The target was the bacteriophage Gp15 protein from Bacillota.

Target sequence: MEKITVDKDVFDFLKYVYFKSLSNCYEAASRRAYLDMCRTIRFNKKNGDETRKKVNILIEKEIKALIKTEVDSQAEYDAWHFELCRQIKQLYDDQNIDFYMGQSQKWVNMTMKYLYIIGETDLTGIFEFLHVPLDNYIFNAVEKELGIKKPKILWSRMTDYDKDYITYQRQIRNRIDLEPLRWEFMFWLKEIEDQKNKIEA

Starting nanobody (VHH), numbered sequentially along the chain: DVQLVESGGGLVQAGGSLRLSCAASGFINGDDVFYWGRQAPGKGREWVSGILWGGDNTAYASSVKGRFTISRDNAKNTLYLQMNNLKPEDTALYYCAKVNIFIPIIGYWGQGTQVTVSS

Modelled complex:
Amino acid sequence: MEKITVDKDVFDFLKYVYFKSLSNCYEAASRRAYLDMCRTIRFNKKNGDETRKKVNILIEKEIKALIKTEVDSQAEYDAWHFELCRQIKQLYDDQNIDFYMGQSQKWVNMTMKYLYIIGETDLTGIFEFLHVPLDNYIFNAVEKELGIKKPKILWSRMTDYDKDYITYQRQIRNRIDLEPLRWEFMFWLKEIEDQKNKIEA
Amino acid sequence: DVQLVESGGGLVQAGGSLRLSCAASGFINGDDVFYWGRQAPGKGREWVSGILWGGDNTAYASSVKGRFTISRDNAKNTLYLQMNNLKPEDTALYYCAKVNIFIPIIGYWGQGTQVTVSS
């Protein structure tokens, strides 16, 4: 297997292909993040397009406000994150579309991850507080590297923010010595490579 | 392992057309980006066009926009580059590559297919 380092020009091109438009990086990030969880939504023939657009606007507004506030503790970030996740769920509940906290966290956390990848937003002041985006790959990596058992509930169906979600996030944070999102980049890549090796073997 | 095999290169007069193919085997998912790059004699590698495998997102280098069209056939796991109105400066070794934005330092690519455009 031949591997090659992707240079800056190719990486910039990849951003345009992956995100389509970078004229508004918040919209680009949140729109792409939706695609990482949208297949877990049961629409039951209801139209979610207007709700999705409202959520993209909400996420952009709340992240911009967060950055301006200069949050200085994990507790402040967690309170902000909970409230945003609750508001996203409420927008879908208002349309009678079943939606769970686990789906909210994936959308918000992946938006932050994509903002970091795009590199046009200054996340320096909040980077240490960002959560790990939860999915099955991360559950596997956390169990392998940190010895934390996988939750029995599906990530997309987590409902109790305190008992299901934030407790798990704190377990991760207590067992690592770097920023959780940086840890996720390192061990997400490792887990993807491990899965490819099993398929090839 | 992912294997990428380019074909369809050749000698063509300026103003002509060629269609390149890239046959892919191995594991492919919707987050993969496939792209065509090229390397002219005595020059560095440059990207030409890319496509997101799981969607309709495409991108083109300014030097080829309007003349080249990237496409894919999911049933055949094949990437295409339709090259129209070819110019001598398009002469290069053309290669296809696979990359994922979560692993932006690592890519896979084929051996390439030569395109030579005579004036």

All structures and outcomes here were predicted by a model, so experiments might show different effects on binding.

Round 1 changed the binder's valine 33 to alanine in CDR1, where the valine had rested against the target's Leu14 and Val17. The variant ranked better and became the parent sequence. Ala33 touched target Phe13 instead, while binder Leu52 gained a contact with target Val17, and binder Asn57 traded a hydrogen bond to the backbone of target Tyr18 for one to Lys20. The neighbouring residues may have settled differently against the helix, but the contacts gave no clear reason for the gain.

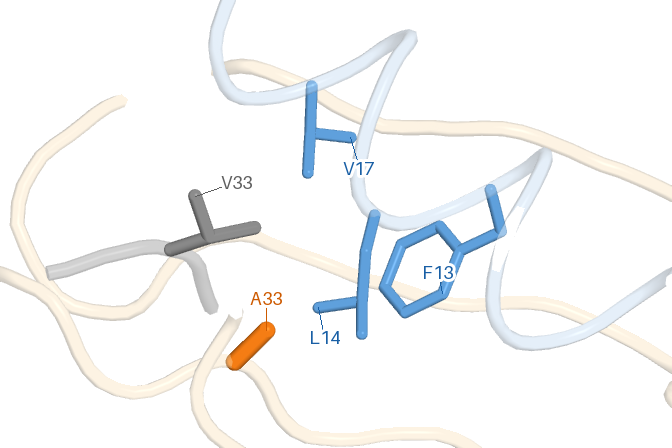
Valine 33 to alanine, with the old side chain in gray, the new one in orange, and target Phe13, Leu14 and Val17 in blue. Each close-up shows one of several predicted models, with close polar atoms joined by dashes; a bond that most other predictions lack is treated as absent in the text.

In round 2, the substitution was alanine 97 to leucine, at the base of CDR3, where the alanine had made no lasting contact with the target. It ranked far worse than the parent sequence and was dropped. No reliable binding pose was predicted, so there were no new contacts to inspect. A larger side chain here may have crowded the nanobody's own fold and displaced the loop.

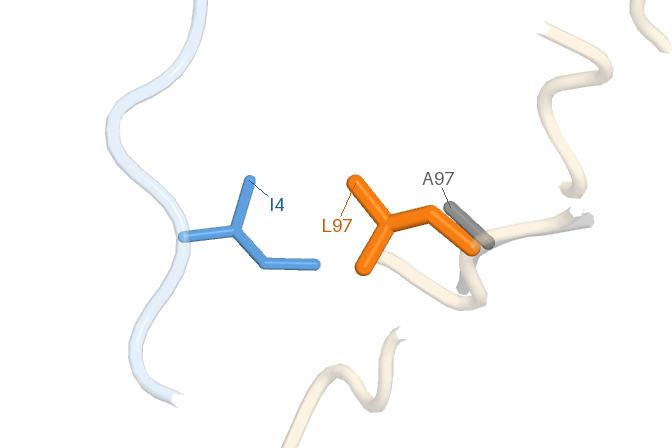
Alanine 97 to leucine, with the variant overlaid on the earlier design's pose and target Ile4 drawn.

Round 3 combined glycine 50 to tryptophan in CDR2 with tyrosine 108 to valine in CDR3. Gly50 had only grazed the target's Phe13, and Tyr108 had lain against its Met1. The pair ranked far worse and was discarded. The model could not place this binder with confidence. Tryptophan may have been too bulky for a spot so near the target helix, although the loss of the tyrosine ring could also have contributed.

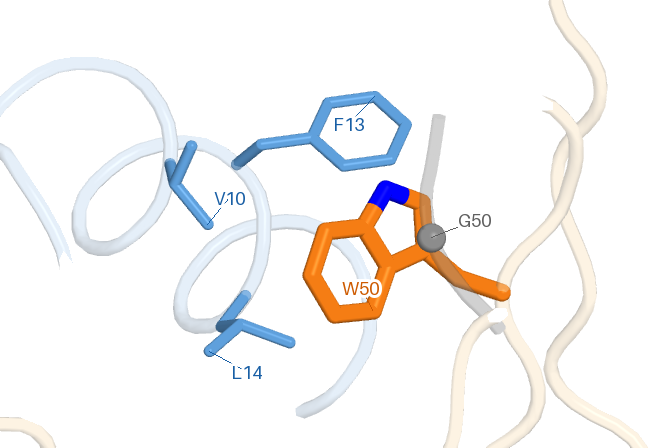
Glycine 50 to tryptophan, shown with target Val10, Phe13 and Leu14.

Round 4 made two CDR2 substitutions, glycine 50 to tyrosine and leucine 52 to isoleucine. The glycine had sat just within reach of target Phe13, and the leucine had touched target Val17. This variant also ranked far worse, and the parent sequence stayed. Its pose was again uncertain. A second aromatic ring at position 50 with the same result suggested crowding, but its effect could not be separated from the altered branching at position 52.

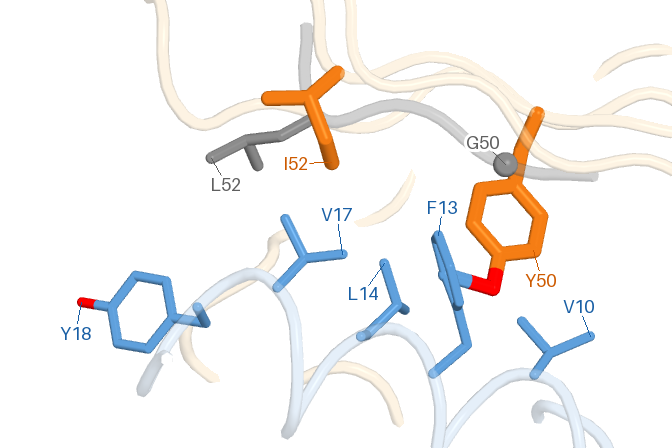
Glycine 50 to tyrosine and leucine 52 to isoleucine, with target Val10, Phe13, Leu14, Val17 and Tyr18.

In CDR3, round 5 changed isoleucine 103 to alanine and isoleucine 105 to glutamate. Ile103 had leaned on the target's Leu189, while Ile105 had brushed its Lys3, Ile4 and Val6. Together the substitutions ranked better, and both were carried forward. Ala103 kept only a light touch on target Leu189, Glu105 skimmed target Ile4 and Val6, and binder Ile101 gained a contact with target Phe19. Shedding two large hydrophobic side chains may have suited a partly exposed loop. No salt bridge appeared for the glutamate, and neither substitution could be credited alone.

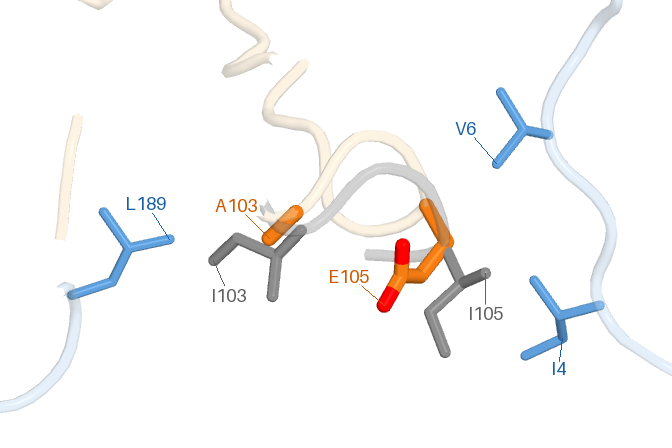
Isoleucine 103 to alanine and isoleucine 105 to glutamate, with target Ile4, Val6 and Leu189.

Round 6 returned to CDR1 with alanine 33 to isoleucine, replacing a residue that had contacted target Phe13. The result ranked better and took over as the parent sequence. Ile33 reached across the target's Leu14, Val17 and Tyr18, and binder Asn57 regained its hydrogen bond to the backbone of that tyrosine. Isoleucine probably covered this hydrophobic patch more fully. Size alone could not be the explanation, however, because alanine had earlier outranked valine.

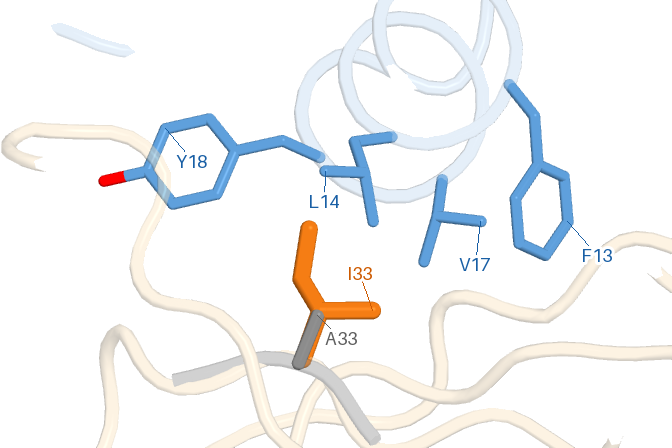
Alanine 33 to isoleucine, shown with target Phe13, Leu14, Val17 and Tyr18.

Leucine 52 to phenylalanine followed in round 7. In the parent sequence, this CDR2 leucine lay against target Tyr18. The variant ranked far worse and was not kept. Phe52 still touched Tyr18 and also reached target Arg32, while binder Asp31 lost its packing against Tyr18. The rigid ring may have intruded where Asp31 met these two target residues, so its longer reach did not mean a better fit.

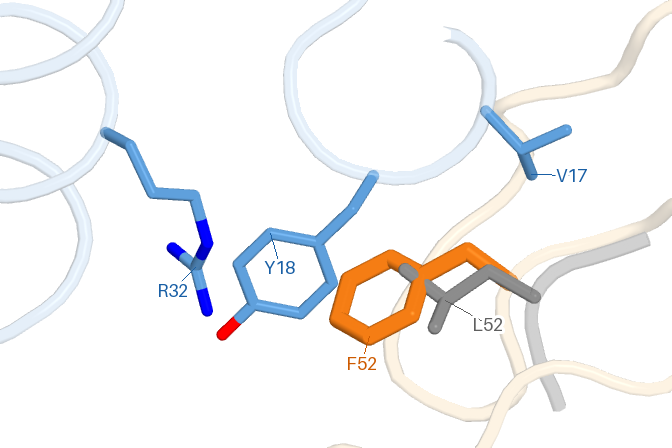
Leucine 52 to phenylalanine, with target Val17, Tyr18 and Arg32.

Round 8 changed asparagine 57 to glutamine in CDR2. The asparagine had formed hydrogen bonds to the target backbone at Val17 and Tyr18 and had nestled against Val17 and Lys20. Glutamine ranked worse, so asparagine stayed. Gln57 held on to the Lys20 contact but made neither hydrogen bond. Both residues carry an amide, and the extra methylene group probably pushed it out of register with the backbone at the end of the helix.

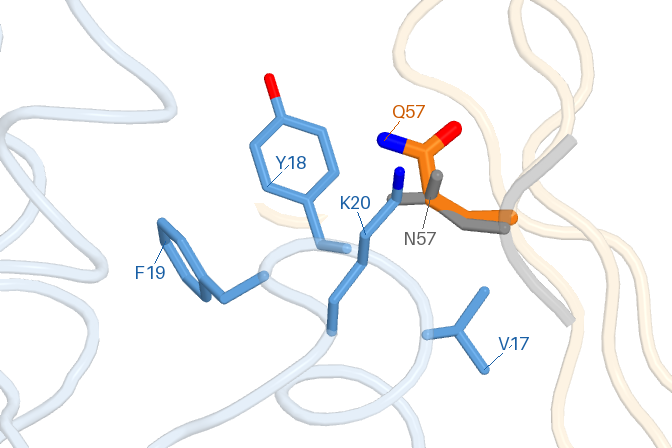
Asparagine 57 to glutamine, with target Val17, Tyr18, Phe19 and Lys20.

In round 9, proline 104 to aspartate altered a CDR3 residue that had sat against target Phe11. It ranked far worse than the parent sequence and was set aside. Asp104 found no consistent partner on the target. A charged carboxylate is a poor match for an aromatic face, and removing proline's backbone constraint may also have loosened the loop.

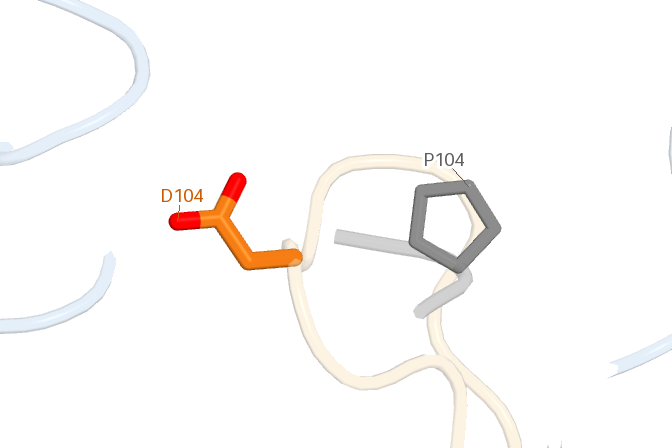
Proline 104 to aspartate, with the old binder overlaid on the new pose and no target residue near enough to draw.

Round 10 paired glycine 50 to valine in CDR2 with proline 104 to tryptophan in CDR3. Gly50 had lightly touched the target's Phe13 and Val17, and Pro104 had met its Phe11. The combination ranked far worse, leaving the parent sequence in place. No dependable pose emerged. Either substitution could have been responsible, since every variant that replaced Gly50 or Pro104 had fared badly.

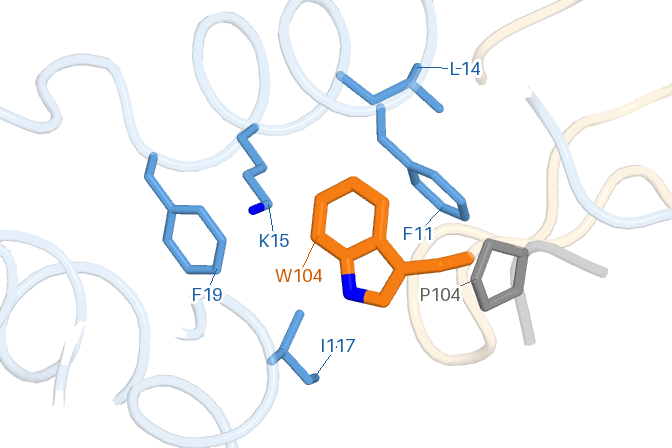
Proline 104 to tryptophan, with target Phe11, Leu14, Lys15, Phe19 and Ile117.

Round 11 tried isoleucine 106 to valine in CDR3, where the isoleucine had no stable target contact in the parent sequence. The ranking was essentially unchanged, and the substitution was not adopted. Val106 did touch target Leu189, but one small hydrophobic contact apparently added little.

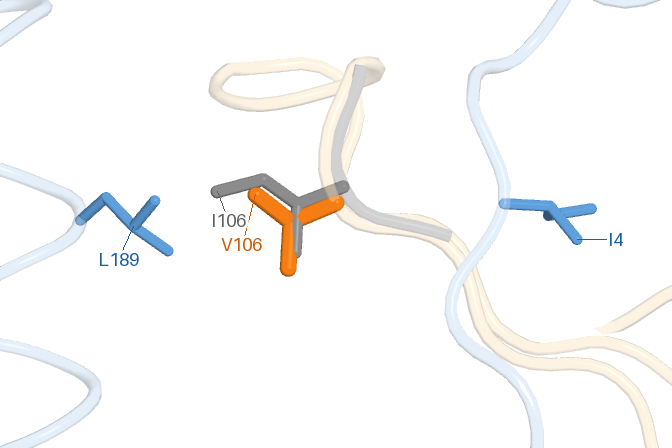
Isoleucine 106 to valine, shown with target Ile4 and Leu189.

For round 12, the substitution was phenylalanine 27 to arginine in CDR1. The ring had rested on the target's Ile192 and Lys196. The variant ranked about level with the parent sequence, which was retained. Arg27 made no persistent contact with the target, suggesting that the ring's packing on this helix had been dispensable.

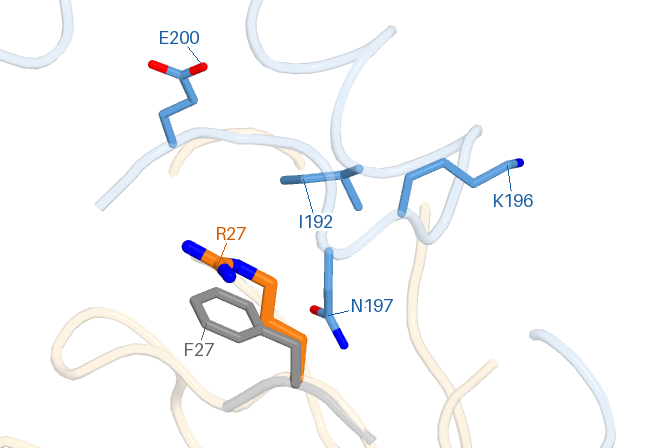
Phenylalanine 27 to arginine, with target Ile192, Lys196, Asn197 and Glu200.

Round 13 changed phenylalanine 27 to asparagine, again replacing the ring that lay on target Ile192 and Lys196. This too ranked about the same and was not carried forward. Asn27 had no regular target partner, but binder Ile106 now touched target Ile192 and Glu193, and binder Tyr108 touched target Lys196. The backbone hydrogen bonds from binder Gly107 and Trp109 to target Ile4 and Glu2 were lost. These shifts may have offset one another, and position 27 again appeared tolerant of a polar residue.

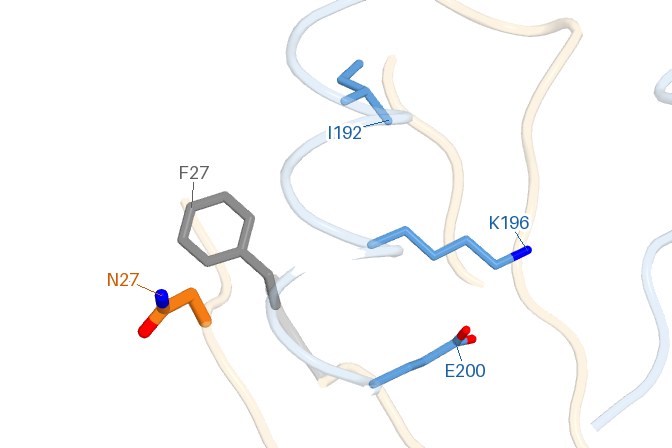
Phenylalanine 27 to asparagine, with target Ile192, Lys196 and Glu200.

Glycine 26 to leucine, in round 14, affected a CDR1 position with no sustained target contact. The ranking hardly moved, and glycine was kept. Leu26 just grazed target Ile199, binder Gln3 gained a hydrogen bond to target Glu200, and binder Phe27 shifted from the target's Ile192 and Lys196 to its Gln195. This edge of the interface seemed able to rearrange with little gain or cost.

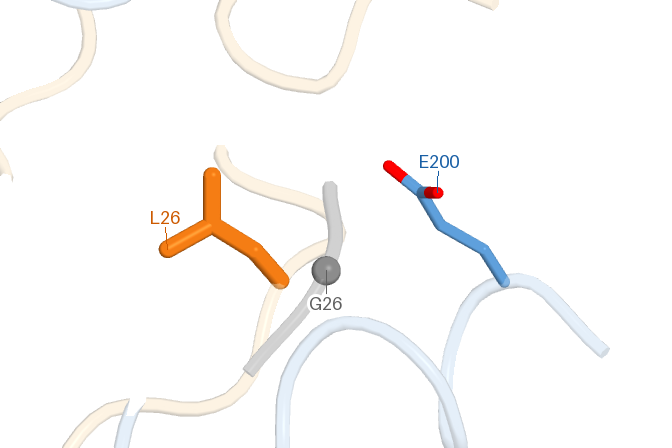
Glycine 26 to leucine, shown with target Glu200.

Round 15 changed tyrosine 35 to methionine in CDR1, where the tyrosine had contacted the target's Val10, Phe13 and Leu14. The two versions ranked about equally, so the parent sequence stood. Met35 kept the Phe13 and Leu14 contacts and lost the one with Val10. A flexible hydrophobic side chain could apparently do much of the ring's work.

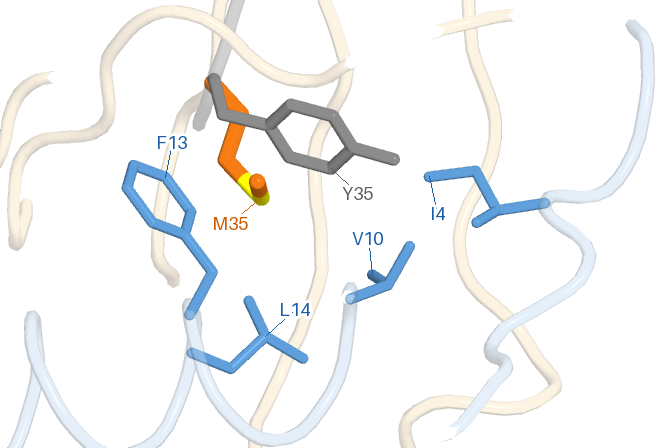
Tyrosine 35 to methionine, with target Ile4, Val10, Phe13 and Leu14.

The best design overall was the parent sequence from round 6. Relative to the start, it carried valine 33 to isoleucine, isoleucine 103 to alanine and isoleucine 105 to glutamate. It ranked far better than the starting nanobody, and its interface was predicted with moderate confidence.

Final sequence: DVQLVESGGGLVQAGGSLRLSCAASGFINGDDIFYWGRQAPGKGREWVSGILWGGDNTAYASSVKGRFTISRDNAKNTLYLQMNNLKPEDTALYYCAKVNIFAPEIGYWGQGTQVTVSS

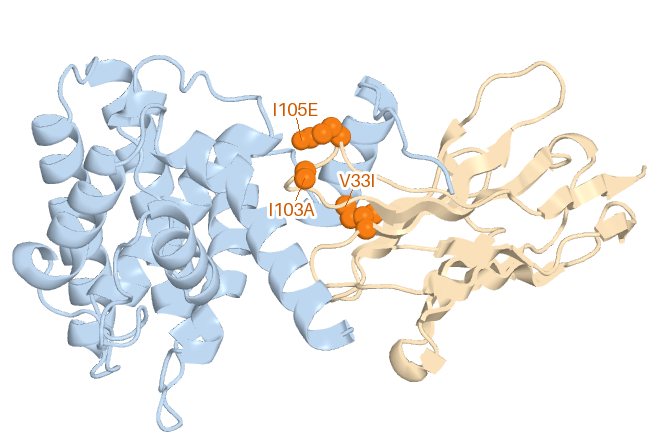
The whole final complex, with the target in pale blue, the binder in pale orange, and side chains that differ from the start as orange spheres.

The predictions favored a binder that covered the hydrophobic face of the target helix from Val10 to Tyr18 with closely fitted side chains. On the binder, that meant isoleucine at 33, tyrosine or methionine at 35, leucine at 52 and proline at 104. Polar residues bordered this patch, with the short amide of binder Asn57 bonding to the target backbone and binder Asp31 forming a salt bridge with target Arg32. Binder Ile101 and Phe102 extended the packing toward target Tyr114 and Ile117, although, like Asp31, they were never varied.

Alanine at binder position 103 and glutamate at 105 were favored as a pair, while positions 26, 27 and 106 were indifferent to the substitutions tried. The predictions argued against leucine at 97, phenylalanine at 52, a longer amide at 57 and replacing Pro104. They also favored leaving Gly50 alone, with the caveat that it was only ever changed alongside another residue.